Antibody Fv variants against the FDX-ACB domain of phenylalanine--tRNA ligase

The target is the FDX-ACB domain of the Helicobacter pylori phenylalanine--tRNA ligase beta subunit: SIYPSSVRDLTLIIDENTAFSGIKKALKDAQIPNLSEILPLDIFKESNNSIALSVRCVIHSLEKTLNDEEVNSAVQKALEILEKEFNARLK

The starting antibody Fv, numbered sequentially along each chain: VH: EVQLVQSGAEVKKPGASVKVSCKASGYTFTYHNIHWVRQAPGQGLEWIGYIFPWDGYTTYARKFQGRVTMTADTSTSTVYMELSSLRSEDTAVYYCARRGVFTIPGFAYWGQGTLVTVSS VL: DVQVTQSPSSLSASVGDRVTITCRSSQSLKSSQGPNYLSWYLHKPGKAPQLLIYEASNRASGVPDRFSGSGSGTDFTLTISSLQPEDFATYYCQQDYYGPLTFGQGTKVEIK

In silico complex, binder last:
Amino acid sequence: SIYPSSVRDLTLIIDENTAFSGIKKALKDAQIPNLSEILPLDIFKESNNSIALSVRCVIHSLEKTLNDEEVNSAVQKALEILEKEFNARLK
Amino acid sequence: EVQLVQSGAEVKKPGASVKVSCKASGYTFTYHNIHWVRQAPGQGLEWIGYIFPWDGYTTYARKFQGRVTMTADTSTSTVYMELSSLRSEDTAVYYCARRGVFTIPGFAYWGQGTLVTVSS
Amino acid sequence: DVQVTQSPSSLSASVGDRVTITCRSSQSLKSSQGPNYLSWYLHKPGKAPQLLIYEASNRASGVPDRFSGSGSGTDFTLTISSLQPEDFATYYCQQDYYGPLTFGQGTKVEIK
Repeated sequence: SIYPSSVRDLTLIIDENTAFSGIKKALKDAQIPNLSEILPLDIFKESNNSIALSVRCVIHSLEKTLNDEEVNSAVQKALEILEKEFNARLK
Repeated sequence: EVQLVQSGAEVKKPGASVKVSCKASGYTFTYHNIHWVRQAPGQGLEWIGYIFPWDGYTTYARKFQGRVTMTADTSTSTVYMELSSLRSEDTAVYYCARRGVFTIPGFAYWGQGTLVTVSS
Repeated sequence: DVQVTQSPSSLSASVGDRVTITCRSSQSLKSSQGPNYLSWYLHKPGKAPQLLIYEASNRASGVPDRFSGSGSGTDFTLTISSLQPEDFATYYCQQDYYGPLTFGQGTKVEIK
């Protein structure tokens, strides 16, 4: 593709038993427009039964350069799914 | 102190497989990806892929897809990289590496390297 | 895949010289959150690579201040302000913005 990608790194507070592969599958199954990839970065212990999981979202269009609002929209949709399906919270 | 200690040198014939280990210490093993990078004689550094020991998630460079398998043993804090169908061009020093924390991206921690020689 | 290309491939310099190595990426490495995901490494024969610079311009812990990085987007520079005998090595840039991660081909710095 000739159009640049955008990256948004997110830190999610999530249950300590959450598998990253489950997150990736849920977001892939949701077919969020422009969300090309999600990658694990690292974990920090948060407190009690939770972890802080850092992930990288790669946002890209084959048709145009995305503006910040379009990138933010993809990320927000991803967050809504993660909140609903995994009770995730943005740190 | 974060340390990555790798298994010793290997000599293999073409067509064989090699399994290199990387034992981690000094941090919570499952919290960080372990990457593998190699350097063939006279060549630059080449990224192979990583494993996320938290759940075993792996990502491999396209060149190695189908020939590389990475696994993690959380009971021993050890990652393994197995490369199959070896060729002479797979002769290289293989390194395991870990990124710094989120705010320090880049490979801050490296194993000492494992020489794999593939000779016909 | 995103390619990062270094220039020059090798150079000879004397102790005390200012050395400049460039790295050009085929795609912008600048995040909309601000960081440029470009790292620099020093590699000597028989040793593991050593992280020098992360996020284009930040020195890693323990790295002398004669090493500096600059640049943004697609064009990046590593500068050694006054070359020391221990700086004889091969230097690599590496992008960490797009999968797969990619390294430059390396720049060998030889003492004249």

All structures and outcomes described here are computed predictions, and none has been checked by experiment.

The first step is heavy Asn33Phe in CDR-H1, where the asparagine hydrogen-bonds to the backbone of target Pro40. The calculation strongly disfavors it relative to the start. No reliable pose emerges, but a phenyl ring cannot make that bond and may be too bulky here.

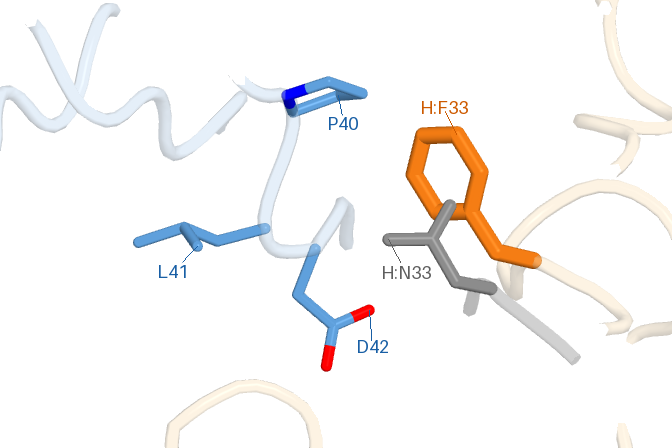
Heavy Asn33Phe, with the old side chain gray, the new one orange, and target Pro40, Leu41 and Asp42 blue. These views use one predicted model apiece and draw its polar contacts as dashes; the discussion ignores those that don't recur across predictions.

Light Tyr97Trp enlarges a CDR-L3 residue that lies against target Ser6 and Val7 and hydrogen-bonds to the Val7 backbone. This mutation is also strongly disfavored, and the antibody cannot be placed with confidence. The indole may fit poorly along this target strand.

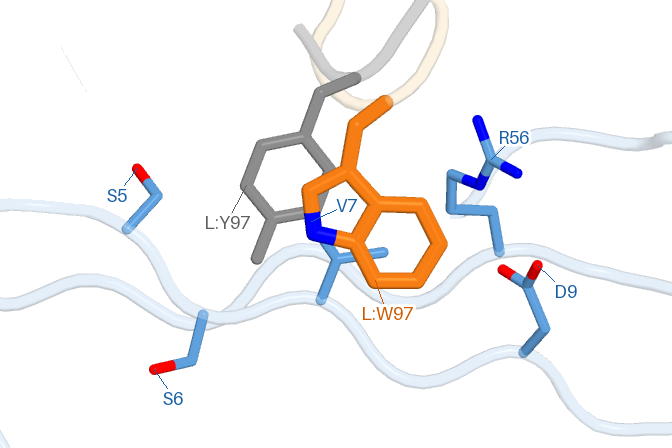
Light Tyr97Trp beside target Ser5, Ser6 and Val7.

Heavy Tyr31Ser shortens a CDR-H1 residue that rests on target Ile43, Phe44 and Lys45 and shares a backbone-to-backbone hydrogen bond with Ile43. The variant is heavily disfavored by the calculation, and its pose is uncertain. Serine could in principle keep the backbone bond, so lost ring packing is the likelier cause.

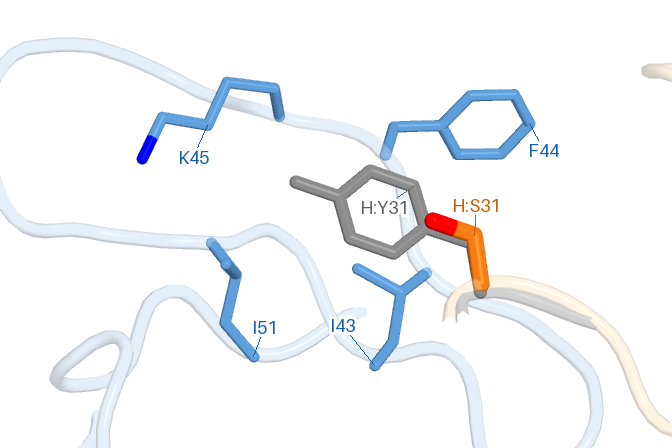
Heavy Tyr31Ser, laid onto the earlier pose, near target Ile43, Phe44 and Lys45.

In CDR-H2, heavy Asp55Thr replaces an aspartate that touches target Ala19 and Phe20 and hydrogen-bonds to the Phe20 and Ser21 backbone and the Ser21 side chain. It is strongly disfavored and yields no dependable pose. The carboxylate probably caps the start of this target helix, a role that neutral, branched threonine may fill poorly here.

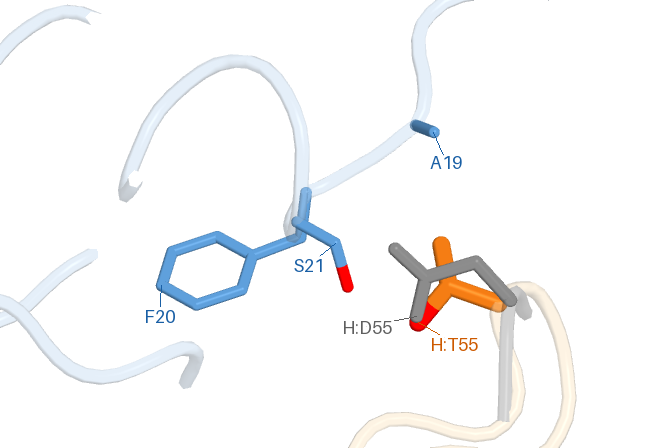
Heavy Asp55Thr, laid onto the earlier pose, near target Ala19, Phe20 and Ser21.

Heavy Val101Gly removes a CDR-H3 side chain that leans on target Phe44. The calculation favors the mutation, and this variant becomes the running best. The glycine only grazes target Asp42, so contacts do not explain the gain; the loop may settle more easily without a branched residue.

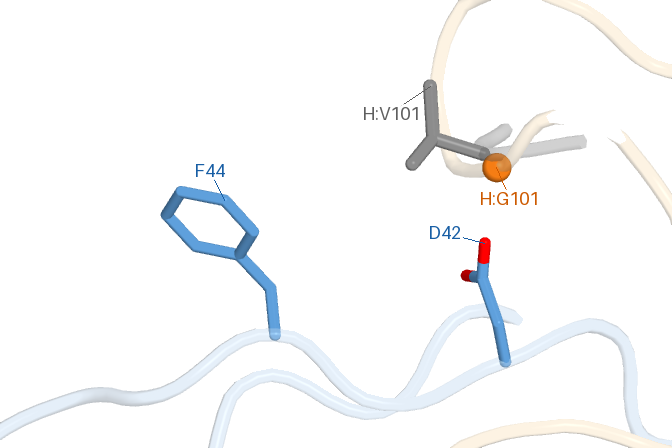
Heavy Val101Gly with target Asp42 and Phe44.

Light Tyr97Trp recurs on this background, where the tyrosine contacts target Ser5, Ser6 and Val7 and hydrogen-bonds to the Ser5 and Val7 backbone. Again it is strongly disfavored, with no trustworthy pose. The repeat suggests a local misfit that the CDR-H3 change does not relieve.

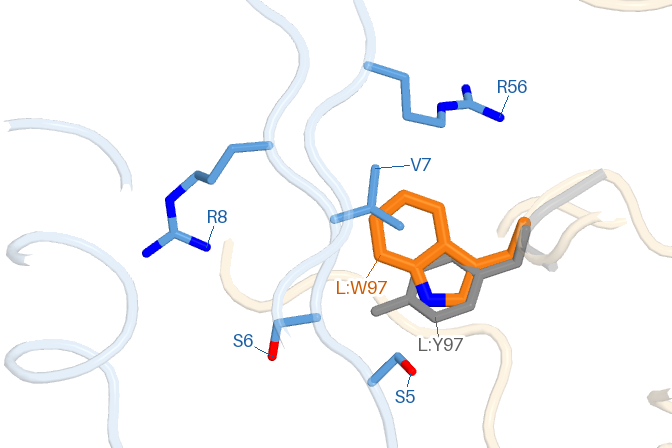
Light Tyr97Trp, laid onto the earlier pose, near target Ser5, Ser6 and Val7.

Heavy Asp55Glu lengthens the acid that meets target Ala19, Phe20 and Ser21. The calculation disfavors it by a wide margin. Glutamate keeps the hydrogen bonds, but heavy Phe52 loses contact with target Leu53. The extra methylene may displace CDR-H2, which would mean that reach matters as well as charge.

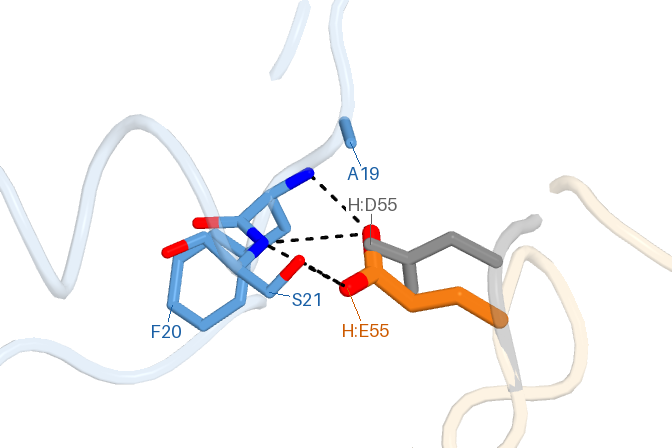
Heavy Asp55Glu beside target Ala19, Phe20 and Ser21.

The next step is heavy Phe102Gly/light Ser31Asp. The CDR-H3 phenylalanine touches target Thr11 and bonds through its backbone to target Asp42, while the CDR-L1 serine hydrogen-bonds to the backbone of target Val7. The pair is favored and joins the running best. Heavy Gly102 keeps the backbone bond, and light Asp31 forms a salt bridge with target Arg8. Light Ser32 shifts its hydrogen bond from target Arg8 to Asp68, and light Gln27 reaches target Pro4. Charge pairing and a less bulky loop may both help, but their effects cannot be separated.

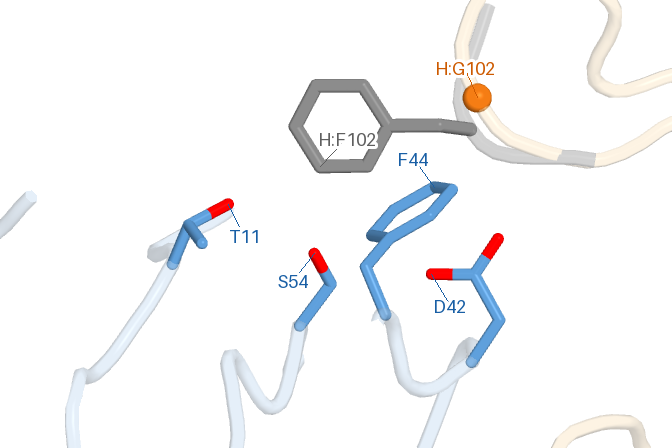
Heavy Phe102Gly with target Thr11, Asp42, Phe44 and Ser54.

Heavy Trp54Ala removes a CDR-H2 indole that contacts target Glu16, Ile43 and Ile51 and hydrogen-bonds to the Thr18 backbone. This is disfavored by the calculation. Alanine makes no lasting contact, heavy Phe52 leaves target Leu53, and heavy Asp55 loses its packing against target Phe20 and its bond to the Ser21 side chain. The indole thus appears to steady its neighbors.

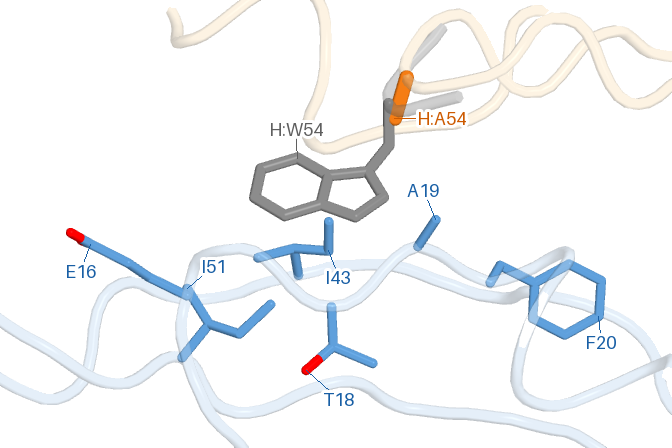
Heavy Trp54Ala with target Glu16, Thr18, Ile43 and Ile51.

Light Tyr37Phe takes the hydroxyl from a CDR-L1 residue that hydrogen-bonds to target Asp9 and lies against Arg56. The calculation is essentially indifferent, and the running best stands. The ring now contacts target Val7 as well as Arg56, perhaps offsetting the missing hydroxyl. Light Gln27 also loses target Pro4, and light Tyr97 its bond to the target Val7 backbone.

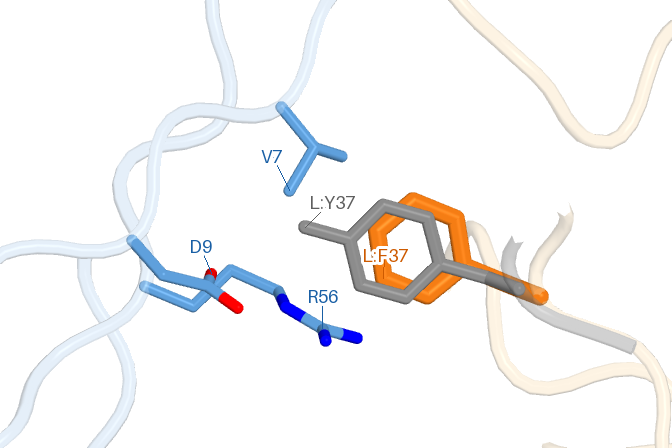
Light Tyr37Phe among target Val7, Asp9 and Arg56.

Heavy Trp54Glu/light Asp31Gly replaces both the indole over target Ile43 and Ile51 and the acid paired with target Arg8. The combination is strongly disfavored. Glutamate only brushes the target, and glycine forfeits the salt bridge, although light Ser32 now touches target Arg8. Heavy Phe52 and Asp55 lose their holds on target Leu53 and Phe20, respectively. An acid probably suits the hydrophobic patch poorly, though either mutation could drive the result.

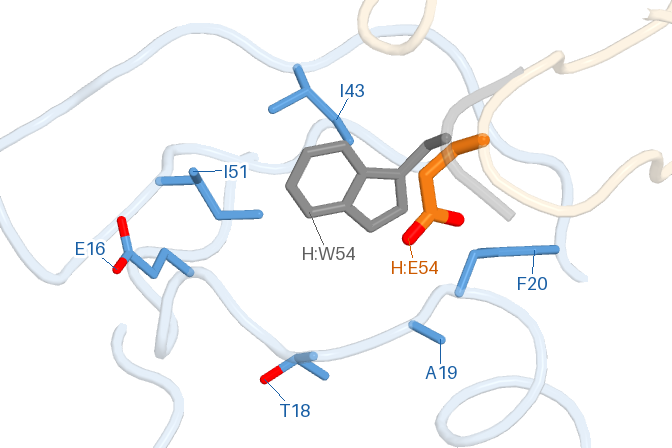
Heavy Trp54Glu near target Thr18, Ala19, Phe20 and Ile43.

Heavy Tyr57Leu/light Tyr37Lys changes a CDR-H2 ring resting on target Phe20, Lys24 and Pro40, along with the tyrosine at target Asp9 and Arg56. The calculation heavily disfavors the pair. Leucine no longer reaches target Lys24, and the new lysine pairs with target Asp9 but sits near the positive Arg56. Heavy Phe52 again leaves target Leu53, and heavy Asp55 loses a bond to target Ser21. Both repulsion and looser packing may contribute.

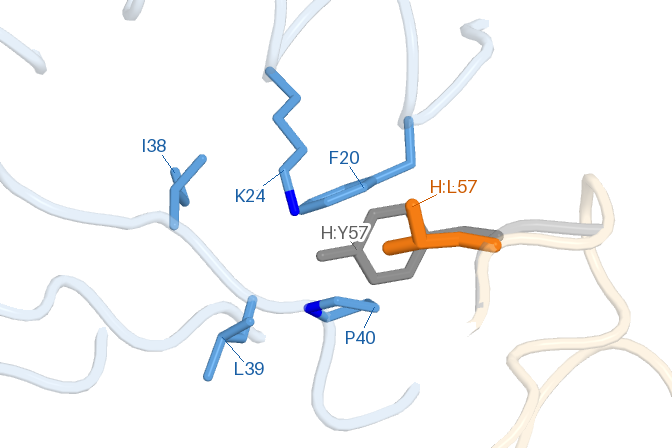
Heavy Tyr57Leu with target Phe20, Lys24 and Pro40.

Heavy Trp54Tyr puts a smaller aromatic in place of the indole spanning target Glu16, Ile43 and Ile51. It is strongly disfavored. Yet tyrosine still touches both isoleucines and hydrogen-bonds to the backbone of target Glu16 and Thr18. These contacts do not explain why it fares worse than alanine, but aromatic character alone seems insufficient.

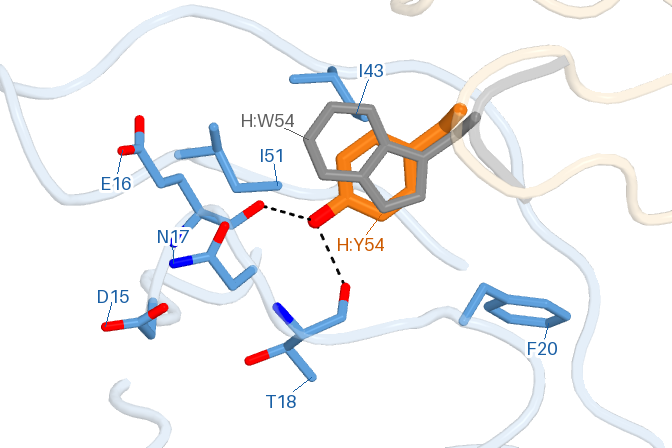
Heavy Trp54Tyr beside target Glu16, Thr18, Ile43 and Ile51.

Heavy Tyr31Phe/Trp54Tyr combines that replacement with removal of the hydroxyl from the ring on target Ile43, Phe44 and Lys45. The pair is disfavored against the running best, though less than heavy Trp54Tyr alone. Heavy Phe31 keeps its predecessor's contacts, and heavy Tyr54 additionally touches target Ala19. The hydroxyl at heavy position 31 appears dispensable, at least on this background.

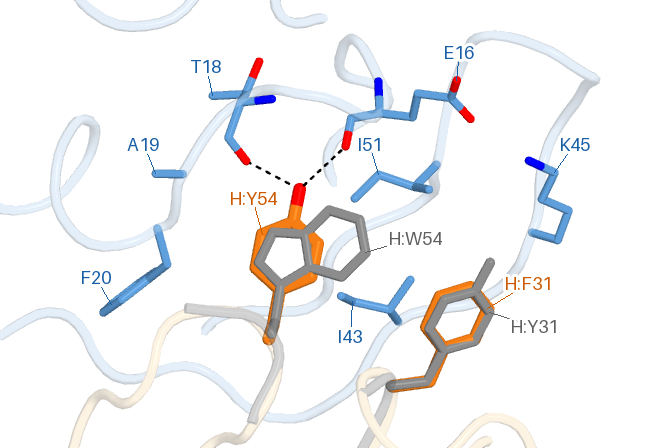
Heavy Tyr31Phe/Trp54Tyr near target Glu16, Thr18, Ile43 and Lys45.

Heavy Tyr57Asp exchanges the ring on target Phe20, Lys24 and Pro40 for a short acid. It is neither clearly favored nor disfavored, and is not carried forward. Aspartate retains target Phe20 and forms a salt bridge with Lys24, which plausibly makes up for the reduced packing.

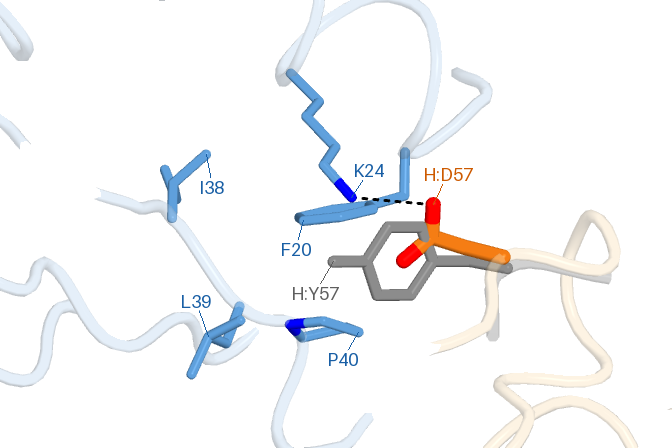
Heavy Tyr57Asp with target Phe20, Lys24 and Pro40.

Light Gly99Pro alters a CDR-L3 position that has no persistent target contact. The mutation is favored by the calculation and enters the running best. Proline sits against target Leu39, and light Tyr37 gains target Val7, while light Asp96 loses a salt bridge with target Arg56 and light Tyr97 its bond to the target Val7 backbone. Added hydrophobic contact and a stiffer loop may outweigh those losses.

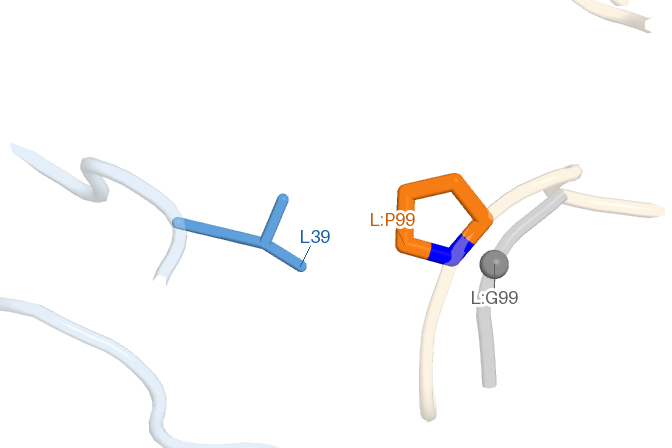
Light Gly99Pro beside target Leu39.

The best design overall carries heavy Val101Gly/Phe102Gly and light Ser31Asp/Gly99Pro. It is strongly favored over the start, and its interface is predicted with confidence.

Its sequence: VH: EVQLVQSGAEVKKPGASVKVSCKASGYTFTYHNIHWVRQAPGQGLEWIGYIFPWDGYTTYARKFQGRVTMTADTSTSTVYMELSSLRSEDTAVYYCARRGGGTIPGFAYWGQGTLVTVSS VL: DVQVTQSPSSLSASVGDRVTITCRSSQSLKDSQGPNYLSWYLHKPGKAPQLLIYEASNRASGVPDRFSGSGSGTDFTLTISSLQPEDFATYYCQQDYYPPLTFGQGTKVEIK

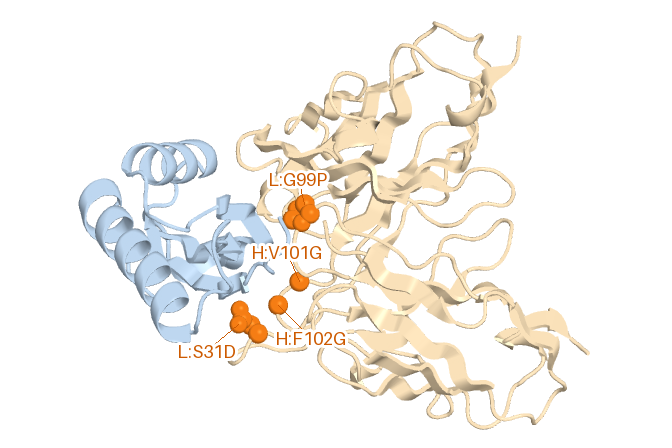
The final complex, with the target pale blue, the antibody pale orange and side chains that differ from the start as orange spheres.

Against this target, the predictions favor a heavy chain that lays aromatic rings over target Phe20, Pro40, Ile43, Phe44 and Ile51. They prefer tryptophan at heavy 54 and a ring at heavy 31, with heavy Asn33 and Asp55 supplying short polar groups for the target backbone. Heavy Tyr50 and Phe52 share this surface but are not varied. Heavy 57 accepts tyrosine or aspartate. Glycine is favored at heavy 101, as is glycine at heavy 102 together with light Asp31 facing target Arg8.

In the light chain, the predictions also favor Tyr97 along the target's first strand, tyrosine or phenylalanine at 37, and Pro99 against target Leu39. They argue against larger rings at heavy 33 or light 97, serine at heavy 31, and even conservative replacements of heavy Trp54 or Asp55. Lysine at light 37, near target Arg56, is also suspect, although it appears only in a double mutation.